User: Here is the target, a LysR substrate-binding domain-containing protein from Fructilactobacillus lindneri: MKALKLGDLDLALVESTTPIREPGIKAEIVETDQINIIVSKNNSLASKAYIDFNDLKQMPFITTQNKCLKEYLFKYFEQKYETSISVISCSGDPNLINQLVQKDIGYSFSLNQWLTKDIKNGLIALKVKNNELPSFVLSIIYPQKHKLNDEEKNLINTIKEVSVQ

And here is the starting design, a 64-residue minibinder: GKILRIEYYGASDLFEGLSIEEVFSEEVDVDDPEALREGVEEIFDFIDETRRFLIKTNTNFLFN

Modelled complex:
């Protein structure tokens, strides 16, 4: 956002969990997806119609090594959900995380757009009661006062077309 | 052909405890429809790889 606000940039693509709201910035949503919890298809939670965070309380959350992140998670879950969280860190490779989930070691996050492949790999998405997981939003942003030329419009339209496919 | 610059960011609400303000910068030739589509497809390949890192390693999703 810094380079865009200074005028050194034509367009930016931004990932967020909520729509971008920044003074002086125009944001157009390109894609909305949903963050999901994935487990092994053989996990006992796989057959439940809905789960909540209490259902996850004894199952490890599999992530990468980040000590500050682990400490923050323990504090957040205890305060907001009155439950503790178990965490397993692995060596930073996101593909290893899915392998551990496949072995029913714990759970991780995914997106709707990845679920076809996750299912082929023996994983499934849990349905969360009350849809408490955030959206995952991709936006195009540019200065609010900027008038798009035909080339920028063509680029934006192409981004939107490729994103849908 | 005309070239436009795109940068791809993760917003700070995705990166608590991490300082990632820019992931990549790309230039795209917008005058050639095939080059334009291929350039955008390459951007989305990079986005997908970056998303796998973001989603698997980031816990800000739990704060909505």
């Amino acid at each position: 956002m810094k380079a865009l606000k200074l005028g050194d940039l034509d367009l930016a693509l931004v990932e967020s969990t909520t729509p971008i709201r920044e003074p002086g910035i125009k944001a157009e949503i390109v894609e909305t997806d949903q963050i999901n919890i994935i487990v092994s298809k053989n996990n006992s939670l796989a057959s439940k119609a809905y789960i909540d965070f209490n259902d996850l309380k004894q199952m490890p959350f599999i992530t990468t090594q980040n000590k500050c992140l682990k400490e923050y998670l323990f504090k957040y879950f205890e305060q907001k959900y009155e439950t503790s969280i178990s965490v397993i860190s692995c060596s930073g490779d996101p593909n290893l995380i899915n392998q551990l989930v496949q072995k029913d070691i714990g759970y991780s996050f995914s997106l709707n757009q990845w679920l076809t492949k996750d299912i082929k790999n023996g994983l499934i998405a849990l349905k969360v009661k009350n849809n408490e997981l955030p959206s995952f939003v991709l936006s195009i942003i540019y200065p609010q006062k900027h008038k798009l030329n035909d080339e920028e419009k063509n680029l934006i339209n192409t981004i939107k077309e490729v994103s849908v496919q | 052909g005309k070239i436009l610059r795109i940068e791809y960011y993760g917003a700070s609400d995705l990166f608590e405890g991490l300082s990632i303000e820019e992931v990549f910068s790309e230039e795209v030739d917008v005058d050639d429809p095939e080059a334009l589509r291929e350039g955008v497809e390459e951007i989305f390949d990079f986005i997908d790889e970056t998303r796998r890192f973001l989603i698997k390693t980031n816990t800000n999703f739990l704060f909505n």

Where do they meet?

Expert: The binder's first strand pairs with the target strand running from L11 to E15. Its first helix lies across target L155, T158, I159 and V162, then reaches W114 and F136. Its second helix sits near target F109, L73 and Y76. All structures and binding effects here are computed, and only experiments could confirm them. Each candidate is compared with the baseline, the best design up to that point.

User: What happens with Y9→N and D48→S? Binder Y9 rests against target A12 and V14, and D48 hydrogen-bonds to target W114.

Expert: Predicted binding is weaker, so neither is kept. N9 retains a backbone bond to target L13 but loses the one to E15 and the ring's packing, while S48 makes no lasting contact. Either loss could be responsible.

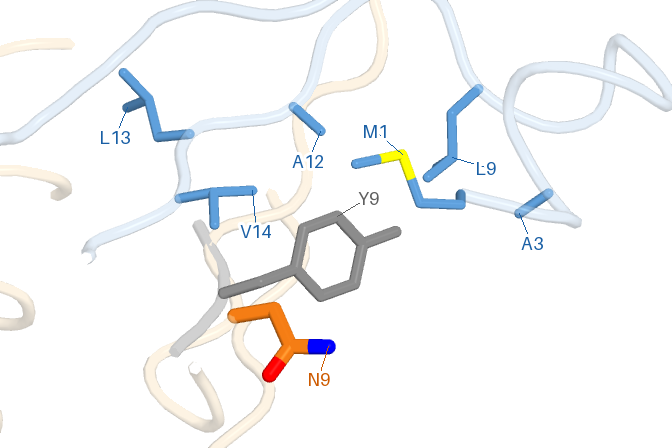
Y9→N near target A12, L13 and V14, with the old side chain gray, the new one orange and target residues blue. Throughout, dashed lines are the polar contacts of just the one model drawn; a bond that most other predictions lack is treated as absent in the text.

User: And E41→Y, in the first helix, where the glutamate touches target V162?

Expert: The modelled interface deteriorates sharply, and the binder can no longer be placed reliably. A bulky ring may be hard to accommodate here, but one modest contact hardly explains so large an effect.

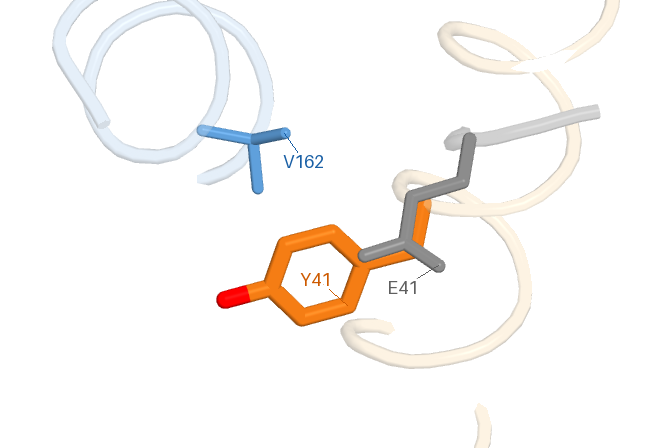
E41→Y beside target V162.

User: What about I6→L with L14→A? Strand residue I6 meets target L13 and L155; loop residue L14 meets target T17 and F136.

Expert: Predicted affinity is about the same, and the baseline stands. L6 lies along target L11, A12 and L13, away from L155, and A14 loses the leucine's contacts. Those seem dispensable, unless the swaps offset each other.

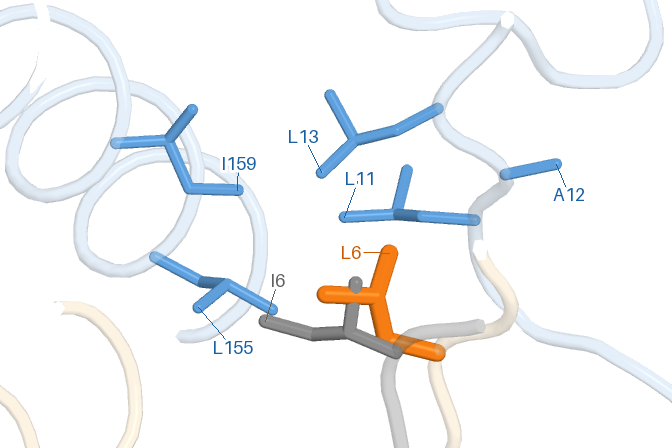
I6→L among target L11, A12, L13, L155 and I159.

User: Binder E7 touches target L9 and makes backbone hydrogen bonds to L11 and L13. How does E7→W fare?

Expert: It is computed to be neutral. W7 keeps those bonds and leans on target A12 instead of L9. Strand pairing uses the main chain, which probably explains why such a different side chain is tolerated.

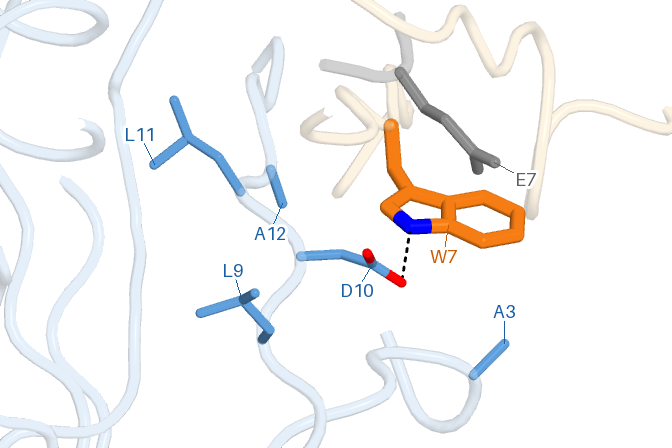
E7→W near target L9, L11 and A12.

User: Suppose L4→Y comes with R51→H. Binder L4 sits against target E151, E152 and L155. R51 forms salt bridges with target E15 and E31, hydrogen-bonds to Q113, and lies against W114 and F136.

Expert: Predicted affinity decreases greatly, leaving no trustworthy binding arrangement. Histidine is shorter than arginine and mostly uncharged, so it would struggle to bridge those glutamates. That is a plausible cause, though Y4 may contribute.

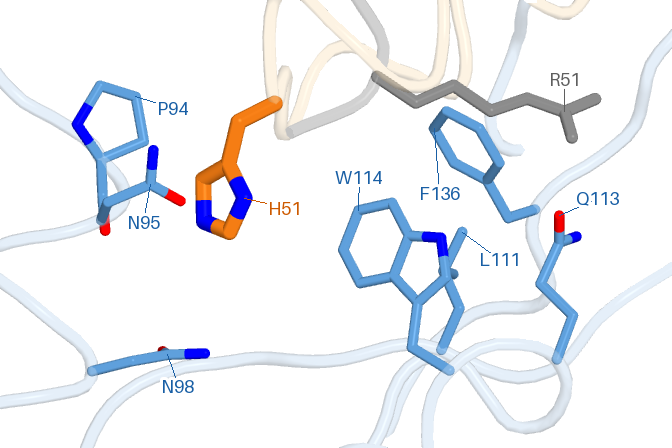
R51→H, with the variant laid onto the earlier design's pose, near target L111, Q113, W114 and F136.

User: In the second helix, binder F61 contacts target T17, I35, F109, P134 and F136, and L62 contacts target F53 and F109. What do F61→W and L62→Y do?

Expert: Predicted binding hardly changes, so they are left behind. W61 keeps target I35, F109 and P134, and Y62 keeps the leucine's partners. This largely hydrophobic patch appears to accept bigger rings without rewarding them.

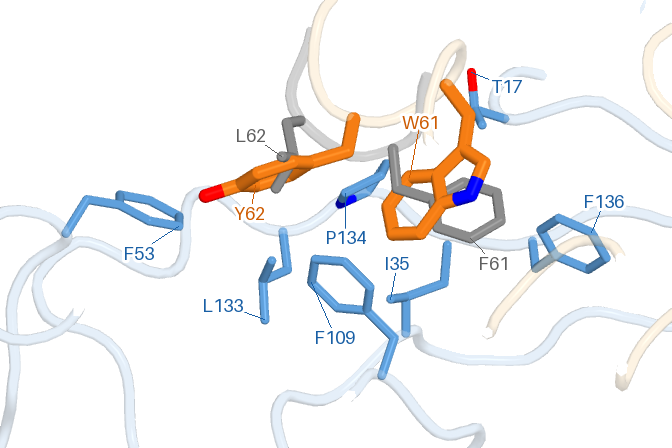
F61→W and L62→Y near target I35, F53, F109 and P134.

User: Does R52→D matter? The binder's arginine lies against target W114.

Expert: The charge reversal is expected to leave affinity much as it is. D52 still touches target W114 and also meets P94, so positive charge seems unnecessary here.

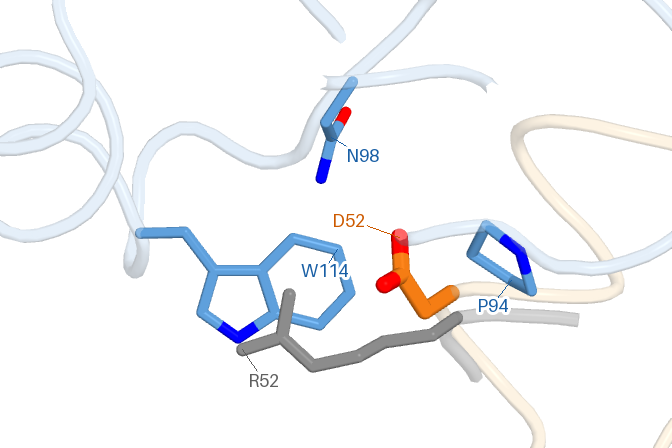
R52→D beside target P94 and W114.

User: How about L4→F alone, where the binder's leucine meets target E151, E152 and L155?

Expert: The modelled interface is about as good as before. F4 has the same partners, so a ring can fit. That adds suspicion to R51→H in the earlier pair, although tyrosine's hydroxyl remains untested on its own.

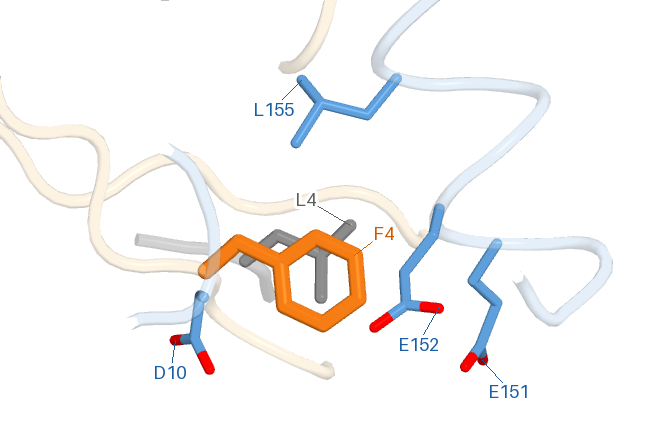
L4→F against target E151, E152 and L155.

User: What of E7→L with F61→R? Binder E7 pairs with the target strand, and F61 occupies the patch around target I35, F109 and F136.

Expert: Together they are computed to be unfavorable and are dropped. L7 keeps the backbone bond to target L13 but not L11, and R61 finds no stable partner. A charged group suits that hydrophobic patch poorly, making R61 the likelier cause, though it is not isolated.

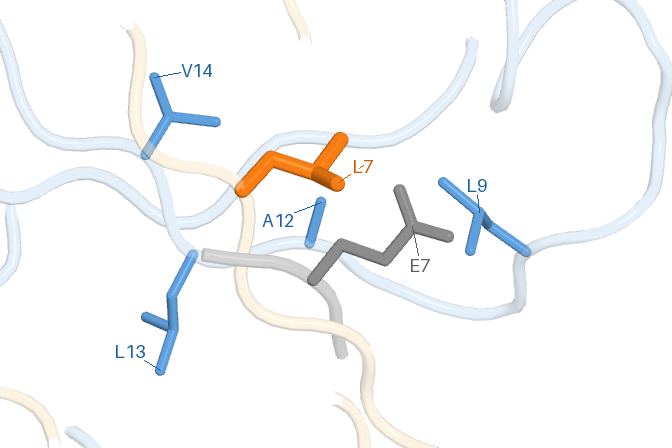
E7→L, with the old binder laid onto the new pose, near target L9, A12, L13 and V14.

User: Binder E16, in a loop, only grazes target Y72. What does E16→S bring?

Expert: No appreciable change in predicted affinity. S16 has no persistent contact with the target, and the glutamate probably had little to lose.

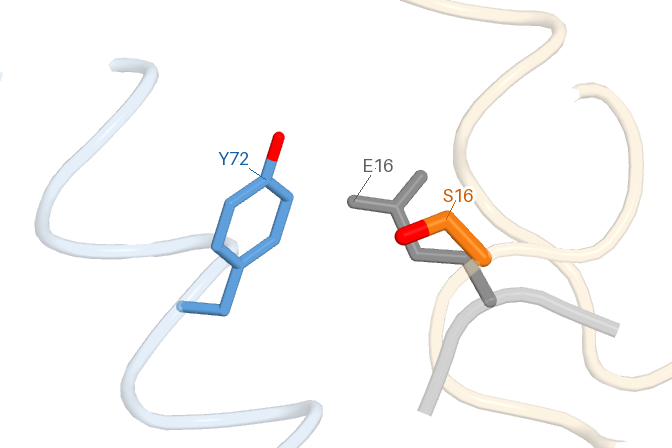
E16→S near target Y72.

User: And I6→V, where the binder's isoleucine contacts target L13 and L155?

Expert: Predicted binding is stronger, and this candidate becomes the baseline. V6 touches the same residues, so the contacts do not explain the gain. Valine keeps the branching that suits a strand, and its smaller size may let the surfaces settle together more easily.

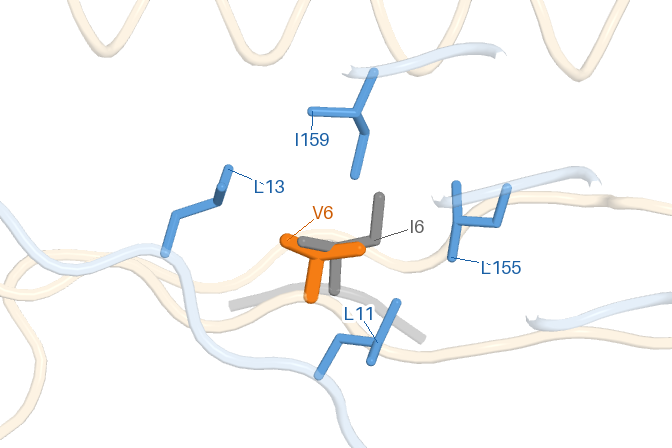
I6→V among target L11, L13, L155 and I159.

User: Late in the first helix, binder K56 hydrogen-bonds to target N98 and the backbone of F109, while its own backbone bonds to T63. What follows from K56→F?

Expert: This swap is expected to reduce affinity, so lysine stays. F56 keeps the bond to target T63 and nestles against P94 and I97, but loses the bonds to N98 and F109. Its ring cannot donate hydrogen bonds, and hydrophobic contact apparently fails to compensate.

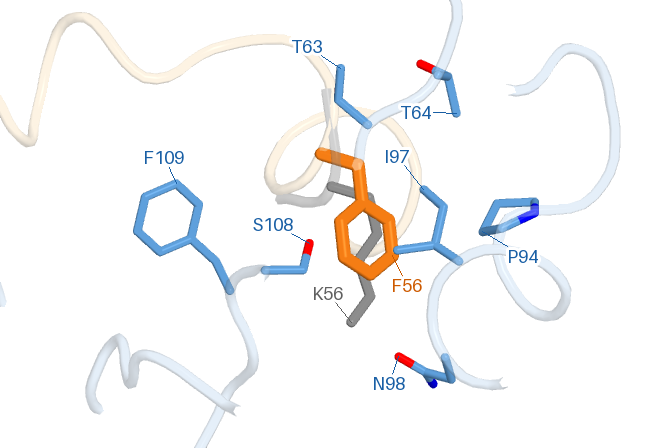
K56→F near target T63, P94, I97, N98 and F109.

User: What about G10→V with T59→P? Binder G10 just brushes target E15, and T59, in the second helix, touches target F61 and L73.

Expert: The modelled interface improves, and both join V6 in the baseline. V10 still only skims target E15, while P59 sits against target F61, L69 and F109. Binder A11 also gains a backbone bond to target E15. Valine may steady the strand, and proline may brace the helix's start while fitting a hydrophobic surface, but their contributions cannot be separated.

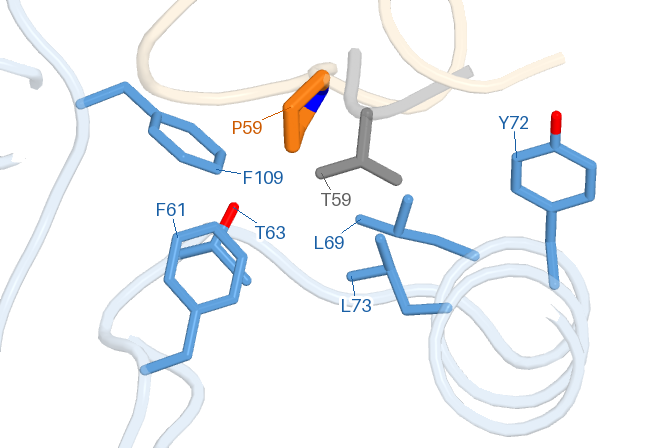
T59→P among target F61, L69, L73 and F109.

User: Take R51→Y with L62→V. Binder R51 bridges target E15 and E31, and L62 now contacts target I35, F109 and F136.

Expert: Predicted binding is far weaker, and the pair is discarded. The binder shifts: Y51 touches target E15, L69 and F136 without salt bridges, and V62 only grazes target N95. Both candidates lacking R51 fare very poorly, which suggests its charge and reach matter, though each carries another swap.

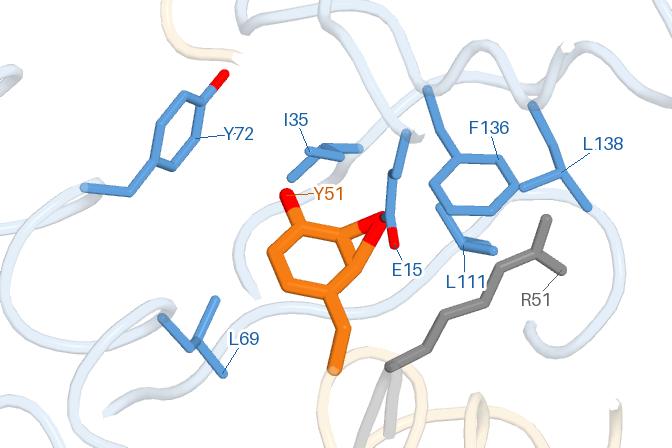
R51→Y near target E15, L69 and F136.

User: How does E7→D do, given the binder glutamate's backbone bonds to target L11 and L13?

Expert: Predicted affinity holds roughly level, and E7 stays. D7 preserves both bonds, as tryptophan does, again suggesting that the main chain does the work here.

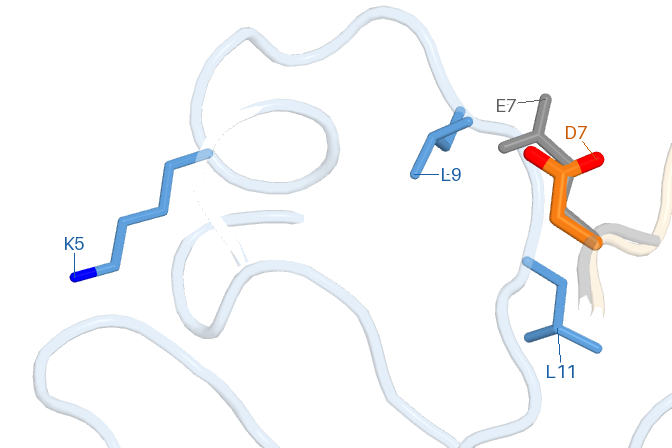
E7→D near target K5, L9 and L11.

User: What happens with V30→F and F63→W? Binder V30, in a loop, touches target E151; F63 contacts target L73, Y76, F109 and L133.

Expert: They are computed to be highly unfavorable. The binder moves, with F30 meeting target L9, E151 and L155, and W63 relocating to target F53, F77 and Y81. Binder R5 loses its backbone pairing with target L11. Extra bulk at either position may push the binder out of place.

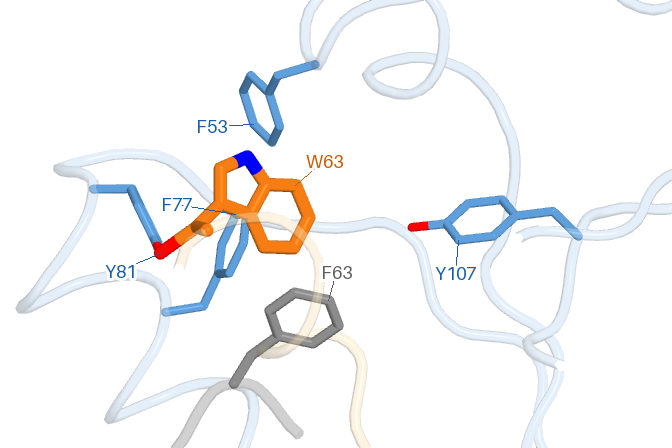
F63→W, with the old binder laid onto the new pose, near target F53, F77 and Y81.

User: And D13→R, at a binder loop position with no regular target partner?

Expert: It is computed to make little difference. R13 finds no partner either, which is probably why reversing the charge goes unnoticed.

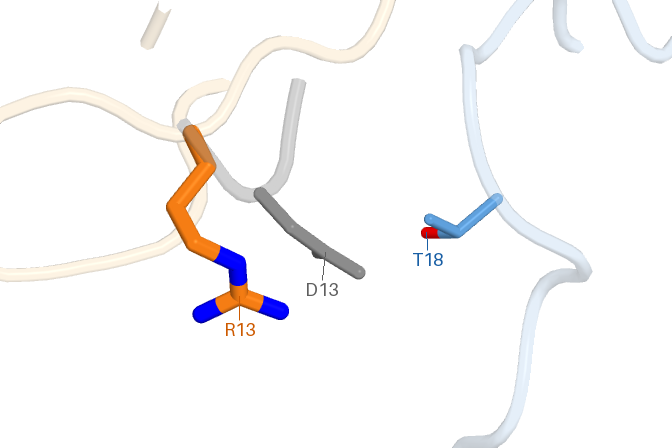
D13→R near target T18.

User: Binder V40, in the first helix, sits against target T158, I159 and V162. What does V40→H do?

Expert: Predicted affinity decreases steeply, so valine stays. H40 keeps target I159 and V162 but loses T158. Nearby, binder L36 comes away from target L155 and T158, and R37 loses its salt bridge to target E161. The larger, polar ring likely pries the helices apart.

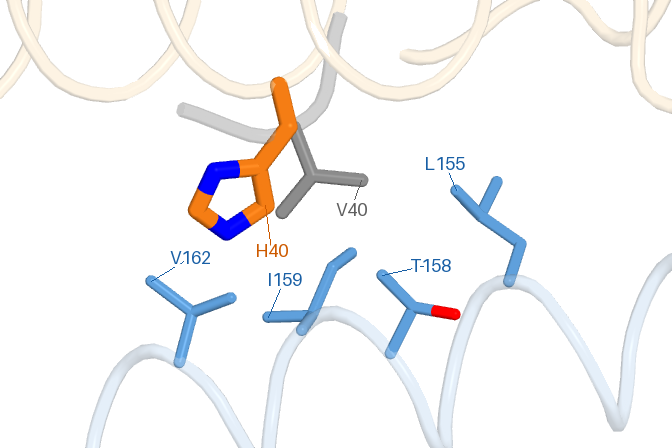
V40→H against target L155, T158, I159 and V162.

User: What about I20→Y with L62→I? Binder I20, in the second strand, touches target L4, and L62 meets target I35, F109 and F136.

Expert: Predicted binding is essentially unchanged, and neither is adopted. Y20 adds target M1 and V14 plus a hydrogen bond to E22, while I62 trades target F136 for P134. Binder R51 loses its bond to target Q113, so gains and losses may cancel.

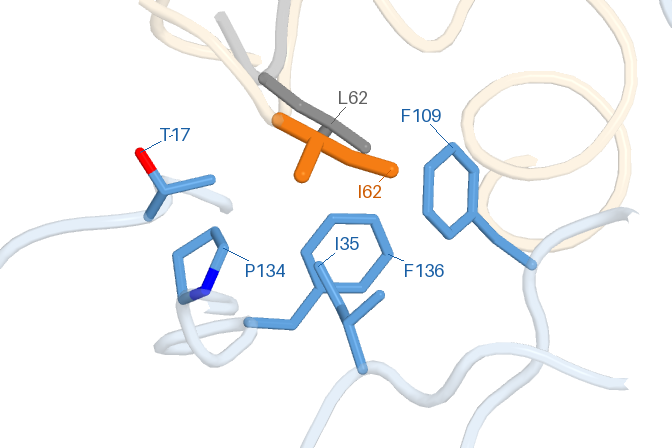
L62→I among target I35, F109, P134 and F136.

User: Which design comes out best overall?

Expert: The one carrying I6→V, G10→V and T59→P, with predicted binding far stronger than at the start and a confidently modelled interface: GKILRVEYYVASDLFEGLSIEEVFSEEVDVDDPEALREGVEEIFDFIDETRRFLIKTNPNFLFN

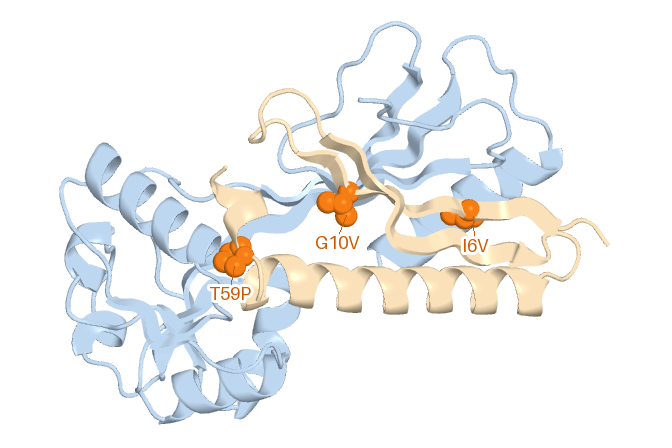
The final complex, with the target pale blue, the binder pale orange and side chains that differ from the start as orange spheres.

User: So what does this target want from a binder?

Expert: The predictions favor a strand whose backbone pairs with target L11, L13 and E15. On the binder, they favor valine at 6 and, as a pair, valine at 10 and proline at 59. Y9 over target A12 and V14 looks worth keeping, as does D48 beside target W114, though they are only changed together.

In the first helix, they favor a small hydrophobic residue at 40 against target T158, I159 and V162, and a hydrogen-bond donor such as lysine at 56 for target N98 and the F109 backbone. Arginine at 51, facing target E15 and E31, also appears important. In the second helix, hydrophobic or aromatic residues at 61 to 63 suit the surface around target F109 and F136.

Binder positions 7, 13, 16 and 52 tolerate change with no predicted gain. The predictions argue against histidine at 40, tyrosine at 41 and phenylalanine at 56 and, less certainly because the swaps are paired, against replacing R51, putting a charge at 61, or enlarging 30 and 63 together.